The target is ribonuclease P protein component 2 from a Candidatus Aenigmatarchaeota archaeon.

Target sequence: MAEEKRPKPLPPSLRGRRRYLAFHVISEEKVLLQDLINTIWHSFLNFLGETGTSKAEIRIIKDTYDEKRQMGIIRCSHESVEGVRAALALIQRTGDTKVVFRVLGISGSIKATKIKFFGESRLTEFTR

Starting nanobody, numbered sequentially rather than by an antibody scheme: QVQLQESGGGLVQPGGSLRLSCAASGFTDFPLYYGWFRQAPGKEREFVAASLTVTGRTNYADSVKGRFTISTDNAKNTVYLQMNSLNSGDTAVYYCAAVGYYTLGYSLPETYEYWGQGTQVTVSS

Co-folded model of the target and the binder:
Amino acid sequence: MAEEKRPKPLPPSLRGRRRYLAFHVISEEKVLLQDLINTIWHSFLNFLGETGTSKAEIRIIKDTYDEKRQMGIIRCSHESVEGVRAALALIQRTGDTKVVFRVLGISGSIKATKIKFFGESRLTEFTR
Amino acid sequence: QVQLQESGGGLVQPGGSLRLSCAASGFTDFPLYYGWFRQAPGKEREFVAASLTVTGRTNYADSVKGRFTISTDNAKNTVYLQMNSLNSGDTAVYYCAAVGYYTLGYSLPETYEYWGQGTQVTVSS
């Protein structure tokens, strides 16, 4: 989009209403992040459609994926949370592996999401 | 740090072929689209091809459809542009681009977050 054609940023109270959805993948076999990403995006496109997926402003936060626990975080727009939850719930397989997506919860930041749903705490940094 | 590095440009005769490569590194998000754009002297940068990495869906500018093929090697984080049946109108600097979010504007340069330095393709008789 040309610079002069871009709309002005929304006021802070309207823009940046992002939500971070923590998910847990339950499966009999380990699911690699790359396979999971492909599956999730196919579900978003199939369920939300092209326009819905674009409006959802989805990002899969790769650095938060805990491969051992199969837990991760997806960012989306506030308005799209229920659609994103539904699309995840419809997933039944990643490749040949049966999976169940369990949404652990939703929060307004990556840090809050990790603390509430991944068991991270500033106090756990003091080991002795 | 995100970096895109093009290679494979050069001088080729009309009717010839070239294969451009673009190696991507430093992404914290997976690149969701790769795009190729080109710019001839005195002209605006124009769309050539795009690939949606997670589905393999491709789109091409009308001027290159049937002659150019975009492809990806996700294991190597590399995108390719196979250019066949080249003609003088294809002479340009070719740019690799990437973006980490889903967009309907894959043909618009302004939607892409990251750009390579460009590689020169010259088709001369």
């Amino acid at each position: 989009m040309a610079e002069e054609k871009r709309p002005k940023p929304l006021p802070p109270s309207l823009r940046g209403r992002r939500r971070y959805l923590a998910f847990h993948v339950i499966s009999e076999e380990k699911v690699l992040l790359q396979d999971l990403i492909n599956t999730i995006w196919h579900s978003f496109l199939n369920f939300l459609g092209e326009t819905g997926t674009s409006k959802a402003e989805i990002r899969i936060i790769k650095d938060t994926y805990d491969e051992k626990r199969q837990m991760g975080i997806i960012r989306c727009s506030h308005e799209s949370v229920e659609g994103v939850r539904a699309a995840l719930a419809l997933i039944q397989r990643t490749g040949d592996t049966k999976v169940v997506f369990r949404v652990l919860g939703i929060s307004g930041s990556i840090k809050a999401t990790k603390i509430k749903f991944f068991g991270e705490s500033r106090l756990t940094e003091f080991t002795r | 740090q995100v970096q895109l590095q093009e290679s494979g440009g050069g001088l080729v005769q009309p009717g010839g072929s070239l294969r451009l490569s673009c190696a991507a590194s430093g992404f914290t998000d997976f690149p969701l689209y790769y795009g190729w754009f080109r710019q001839a002297p005195g002209k605006e940068r124009e769309f050539v091809a795009a690939s949606l990495t997670v589905t393999g869906r491709t789109n091409y500018a009308d001027s290159v459809k049937g002659r150019f093929t975009i492809s990806t090697d996700n294991a190597k984080n590399t995108v390719y542009l196979q250019m066949n049946s080249l003609n003088s109108g294809d002479t340009a600097v070719y740019y690799c681009a990437a973006v980490g979010y889903y967009t309907l504007g894959y043909s618009l340069p302004e939607t892409y977050e990251y750009w390579g330095q460009g590689t020169q393709v010259t088709v001369s008789s």

All structures and binding effects described here are computed estimates that await testing by experiment.

Consider F30L. Relative to the baseline, the best design so far and here the starting nanobody, predicted affinity is lowered. The binder's Phe30, in CDR1, rests against the target's Lys62. Leucine is also hydrophobic but lacks the flat aromatic face, which may matter here. The mutant cannot be placed reliably on the target, so its contacts are unknown, and it is set aside.

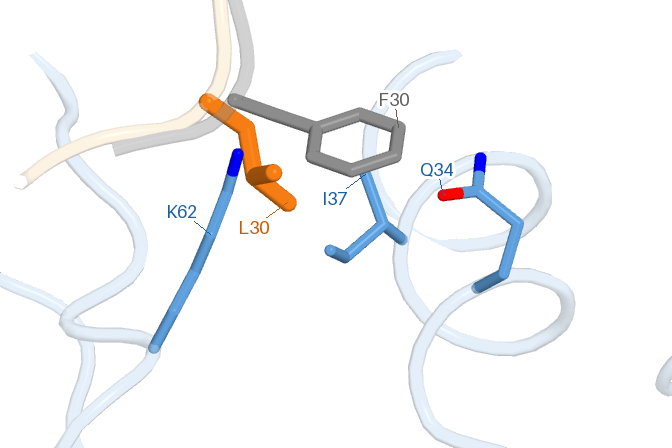
F30L near target Gln34, Ile37 and Lys62, with the mutant overlaid on the baseline pose, the old side chain in gray, the new in orange and target residues in blue. Each close-up shows one of several predicted models, with close polar atoms joined by dashes; some don't hold up in repeat predictions, and the text doesn't count them.

Put simply, F30N+T55S is predicted to make the binder stick less tightly. Asparagine replaces the ring beside target Lys62 with a small polar group, while serine removes a methyl from Thr55, a CDR2 residue that brushes target His42 and Leu45. Lost nonpolar surface is a plausible cause, but no dependable binding geometry emerges to show it.

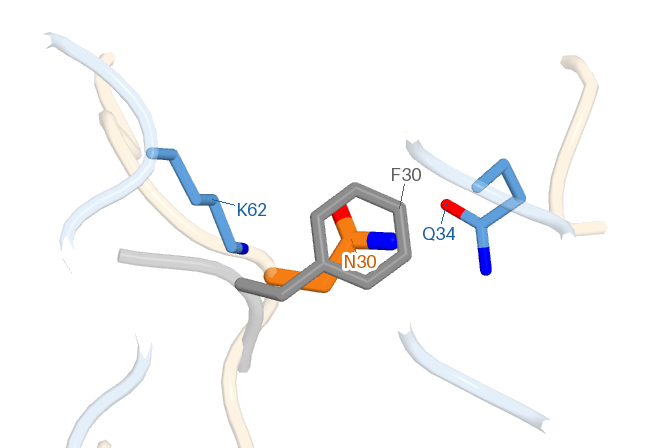
F30N overlaid on the baseline pose, with target Gln34 and Lys62.

With P31S+Y102N, predicted binding goes down. Pro31 in CDR1 has no lasting contact with the target, whereas Tyr102 in CDR3 lies against target Trp41, Leu45, Glu50, Thr53 and Ser54 and hydrogen-bonds to Glu50. Asparagine could hardly span that helical patch, making it the likelier culprit, although the mutant's position is uncertain and the substitutions are not separated.

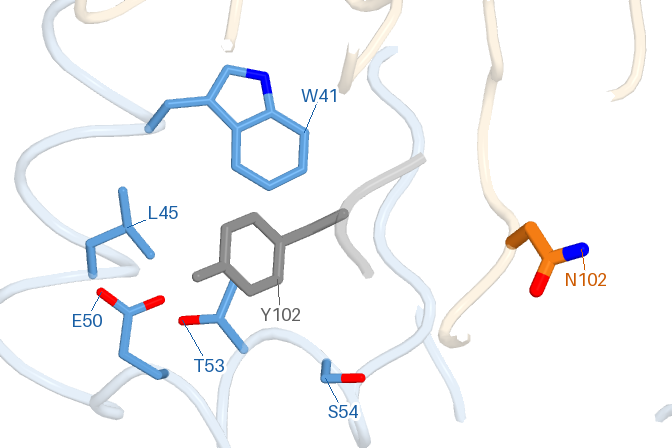
Y102N overlaid on the baseline pose, with target Trp41, Leu45, Glu50, Thr53 and Ser54.

Consider T103Y+E110W, which lowers the computed affinity. Both substitutions put large aromatics into CDR3, where Thr103 only grazes target Ser54 and Glu110 makes no persistent contact. The mutant has no trustworthy placement, and these sparse starting contacts do not explain the decline.

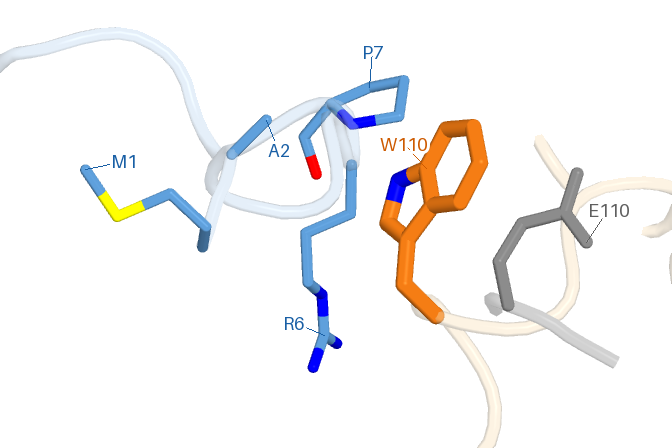
E110W with target Met1, Ala2, Arg6 and Pro7.

Put simply, D29Q+F30E loosens the modelled binding. In CDR1, Asp29 forms a salt bridge with Arg59 on a target strand, which neutral glutamine cannot preserve. Glutamate at position 30 might in principle pair with target Lys62, but it costs the aromatic ring. How this mutant sits is unresolved, so neither change can be singled out.

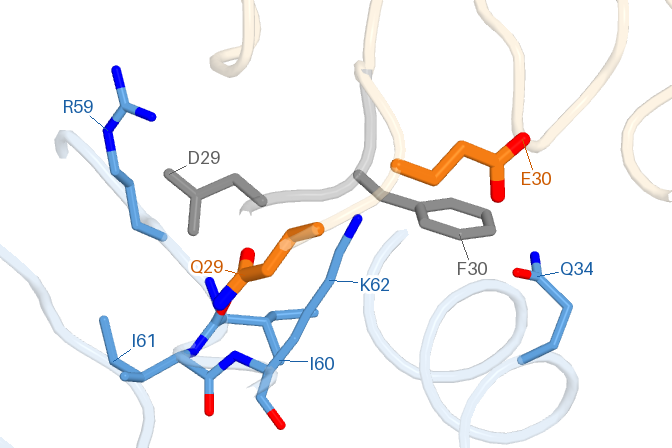
D29Q+F30E overlaid on the baseline pose, with target Gln34, Arg59, Ile60, Ile61 and Lys62.

What happens to predicted binding with D29Y is that it falls. This substitution alone exchanges the carboxylate facing target Arg59 for a bulky, uncharged ring. Tyrosine can stack with arginine, but no convincing arrangement of the complex appears. The result suggests that a compact acid suits this position.

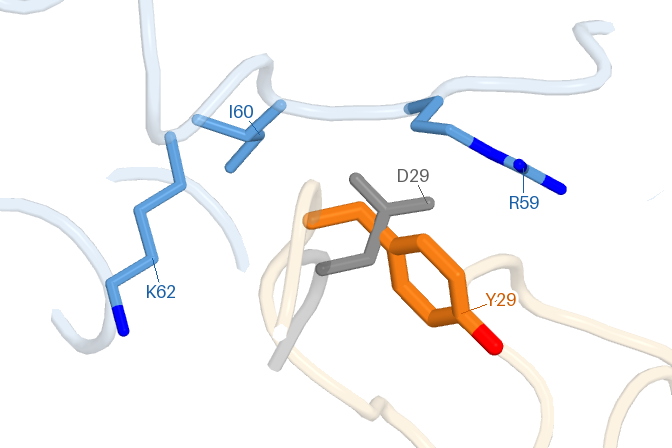
D29Y with target Arg59, Ile60 and Lys62.

Consider L104F+L108I. Against the baseline, predicted affinity is reduced. In CDR3, Leu104 leans on target Glu50, while Leu108 has no regular partner on the target. Both positions stay hydrophobic, so altered size or branching may be responsible, but the mutant's placement is too doubtful to tell.

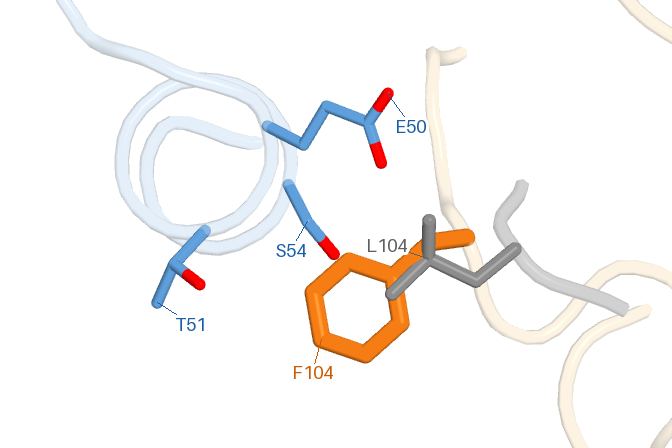
L104F with target Glu50, Thr51 and Ser54.

Put simply, V54L+E110W is expected to weaken the binder's hold. Val54 in CDR2 sits against target Trp41, and the longer leucine may fit there less well. Yet Trp110 also appears in an earlier weakened mutant and could be at fault. With no reliable model of the complex, the question stays open, and the starting nanobody remains the baseline.

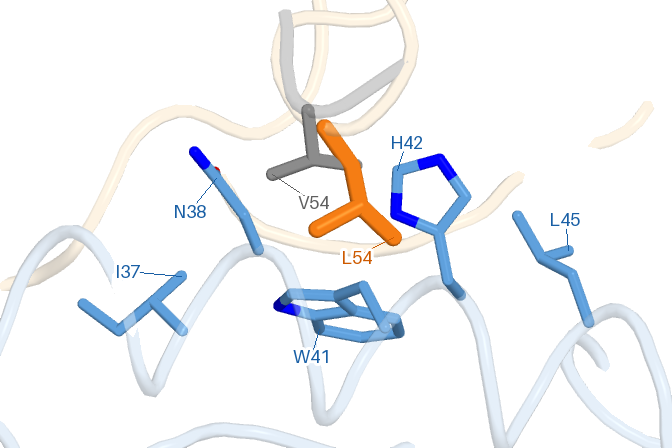
V54L overlaid on the baseline pose, with target Ile37, Asn38, Trp41, His42 and Leu45.

With G100A, predicted binding goes up. Gly100 in CDR3 just reaches target Arg59, and alanine lightly touches both Ile58 and Arg59. Elsewhere, the binder's Thr28 gains contact with target Asp63. The direct gain is small, so the methyl group may also help by restricting a flexible backbone, reducing the cost of ordering the loop. This mutant becomes the baseline.

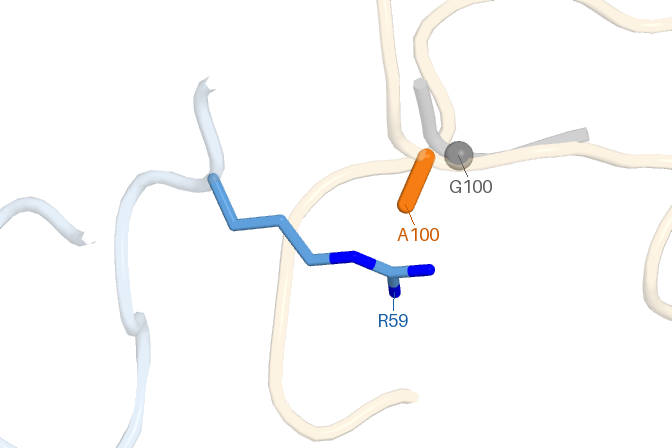
G100A with target Arg59.

Consider L52F+Y101L. Relative to the new baseline, predicted affinity is raised substantially. Leu52 in CDR2 has no sustained contact, but phenylalanine reaches target Leu45, a natural hydrophobic partner. In CDR3, Tyr101 by now only skims target Ile58 and Arg59, whereas leucine settles against Glu57 and Arg59, presumably along the nonpolar stems of their side chains. The binder's Val54 also picks up target His42. Either substitution could supply the benefit, and both are carried forward.

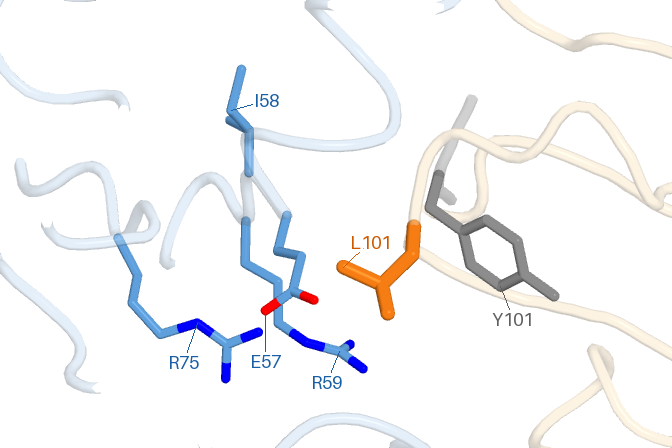
Y101L with target Glu57, Ile58, Arg59 and Arg75.

Put simply, D29E+L101H makes the binder stick less tightly in the prediction. Glu29 keeps the salt bridge to target Arg59 and also lies against that residue. His101 touches and hydrogen-bonds to Arg59 but gives up leucine's contact with target Glu57. Meanwhile the binder's Phe30 trades its packing with target Ile60 for Gln34. The new hydrogen bond may not repay the cost of stripping water from polar groups, or the longer acid may displace CDR1. The baseline stands.

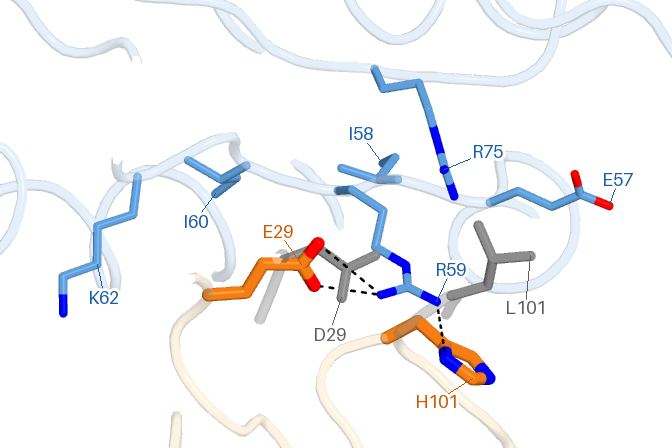
D29E+L101H with target Glu57, Ile58, Arg59, Ile60, Lys62 and Arg75.

What happens to computed binding with L32Y+L101W is that it drops sharply. Leu32 in CDR1 rests on target Trp41, but tyrosine finds no stable contact. Trp101 keeps target Glu57 and loses Arg59. The binder shifts, its Thr28 losing a backbone hydrogen bond to target Lys62 and contact with Asp63, and its Phe30 leaving target Leu33. New interactions from binder Phe52 to Trp41, Leu104 to Ser54 and Arg57 to Glu50, the last a salt bridge, do not compensate. The larger rings probably disturb the seating of the loops, and neither is kept.

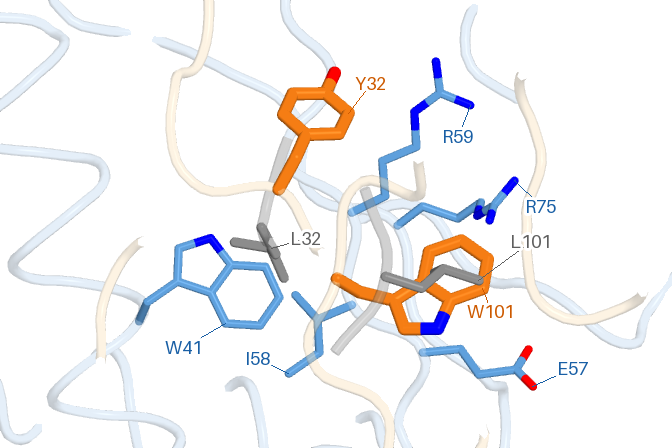
L32Y+L101W with target Trp41, Glu57, Ile58, Arg59 and Arg75.

Consider P31L+L32P, which raises the predicted affinity. The proline effectively moves one place along CDR1. Position 31 still has no consistent contact, and Pro32 meets target Trp41 as leucine did, so the explanation probably lies in loop shape. Binder Phe27 gains a backbone hydrogen bond to target Lys62, and Thr28 pairs its backbone with that of Asp63. Phe30 gains Trp41 while giving up packing with target Leu33 and Ile60, and Val54 loses His42. The pair joins the baseline together.

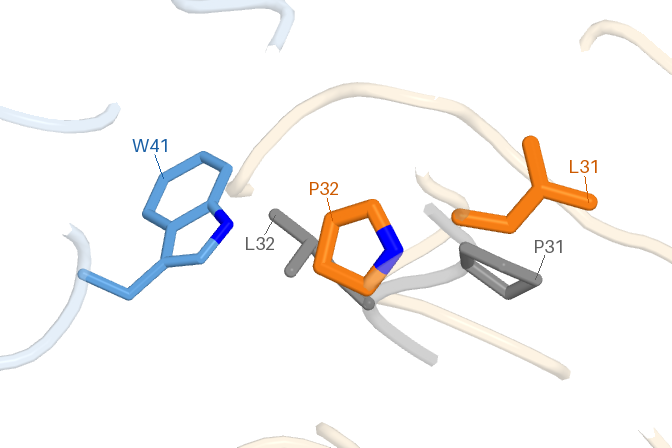
P31L+L32P with target Trp41.

Put simply, F52L+A100G is predicted to make the binder stick far less tightly. Both substitutions restore starting residues. Leu52 only brushes target Leu45, which phenylalanine meets firmly, and Gly100 reduces what is now solid contact with target Arg59 to a light touch on Ile58 and Arg59. The hydrogen bond from binder Phe27 to target Lys62 also disappears. This supports keeping Phe52 and Ala100, without revealing the share of each.

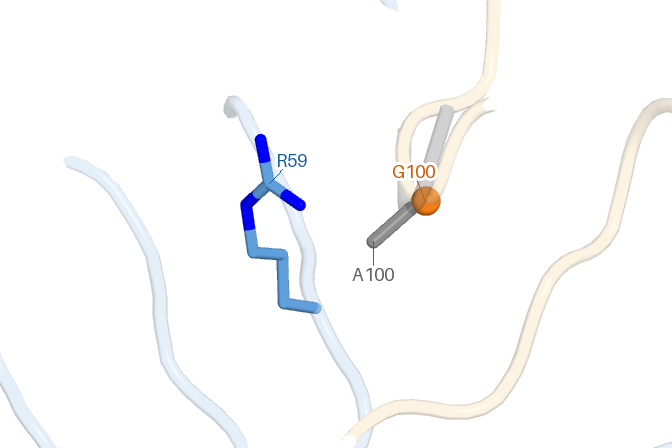
A100G with target Arg59.

With Y102I, modelled binding goes down steeply. Isoleucine retains contact with target Trp41, Thr53 and Ser54 and makes a backbone hydrogen bond to Ser54, but it loses Leu45, Glu50 and the hydrogen bond to Glu50. The binder changes position, pulling its Pro32 off Trp41 and its Thr55 off His42, although Leu104 gains Glu50. Since this is the only substitution, the site appears to need tyrosine's reach and hydroxyl as well as hydrophobic bulk. Tyr102 stays.

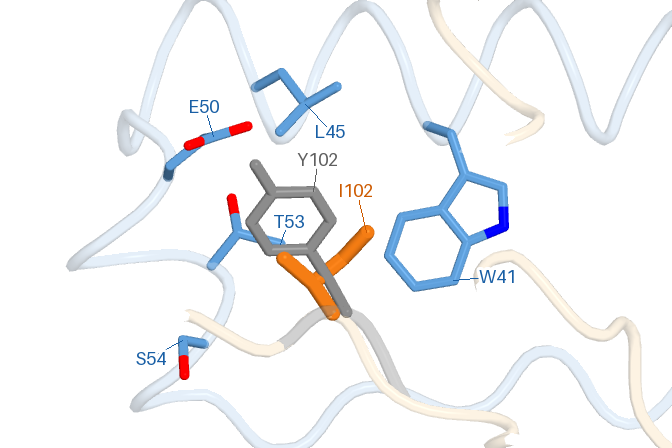
Y102I with target Trp41, Leu45, Glu50, Thr53 and Ser54.

Consider V54Y+L104M. Relative to the baseline, predicted affinity is greatly lowered. Tyr54 extends beyond target Trp41 to Ile37 and Asn38, and Met104 presses on Glu50 and Thr51, which leucine now only grazes. CDR1 rearranges, however. Phe27 touches target Lys62 but no longer hydrogen-bonds to it, Phe30 exchanges Trp41 for Leu33, and Asp29 lies closer against Arg59. Broader local contact seems to come at the expense of the fit next door, and the pair is discarded.

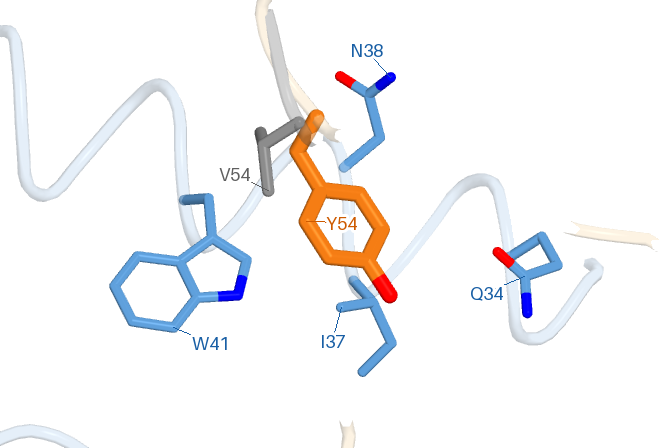
V54Y with target Gln34, Ile37, Asn38 and Trp41, the baseline binder overlaid on the mutant's pose.

Put simply, P32Y+V54I leaves the binder with a much weaker predicted grip. Tyr32 adds target Ile37 to its Trp41 contact, and Ile54 meets Trp41 as valine does. Binder Phe30 gains target Leu33, and Leu104 gains Glu50 and Thr51. However, the backbone hydrogen bonds from binder Phe27 and Thr28 to target Lys62 and Asp63 are all lost. Removing the proline or crowding Trp41 may pull CDR1 out of alignment, and the baseline is retained.

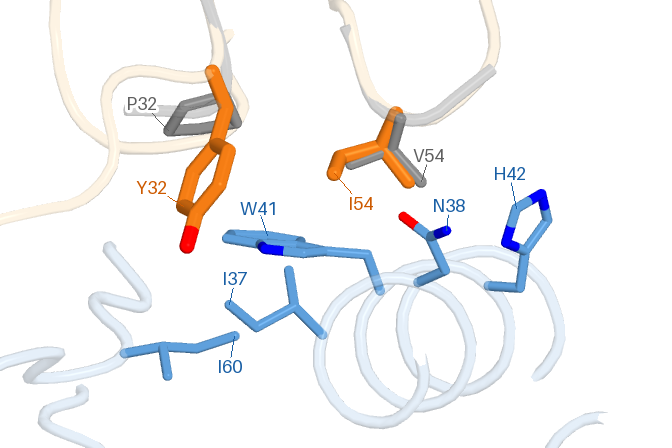
P32Y+V54I with target Ile37, Asn38, Trp41, His42 and Ile60.

The best design overall carries P31L+L32P+L52F+G100A+Y101L. It is predicted to bind far better than the starting nanobody, and its interface is modelled with confidence.

Final sequence: QVQLQESGGGLVQPGGSLRLSCAASGFTDFLPYYGWFRQAPGKEREFVAASFTVTGRTNYADSVKGRFTISTDNAKNTVYLQMNSLNSGDTAVYYCAAVALYTLGYSLPETYEYWGQGTQVTVSS

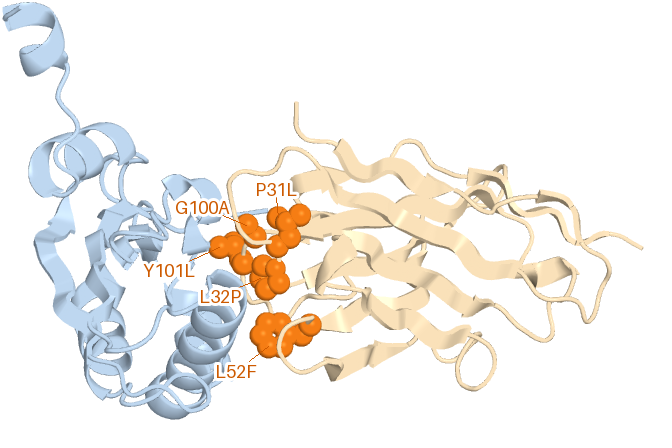
The whole final complex, with the target in pale blue, the binder in pale orange and side chains that differ from the start as orange spheres.

On the target's helical face, the predictions favor a close-fitting, largely hydrophobic cover for Trp41 and Leu45. The binder supplies Tyr102, whose ring spans the patch and which hydrogen-bonds to target Glu50, along with aromatics at 30 and 52 and compact Pro32 and Val54. At the margins, binder Thr55 meets target His42, and binder Arg57 pairs with Glu50.

Around target Arg59, they favor acids at binder positions 29 and 113, alanine at 100 and a medium aliphatic side chain, leucine, at 101. They also favor a CDR1 shape that lets Phe27, Thr28 and Phe30 make backbone hydrogen bonds with the target's Ile60, Lys62 and Asp63.

The predictions argue against replacing Tyr102, Phe30 or Asp29. They also discourage tyrosine at 32, anything larger than valine at 54 and rings at 101, although those substitutions are seen only in pairs. Extra contact is best avoided when it costs the backbone hydrogen bonds of CDR1.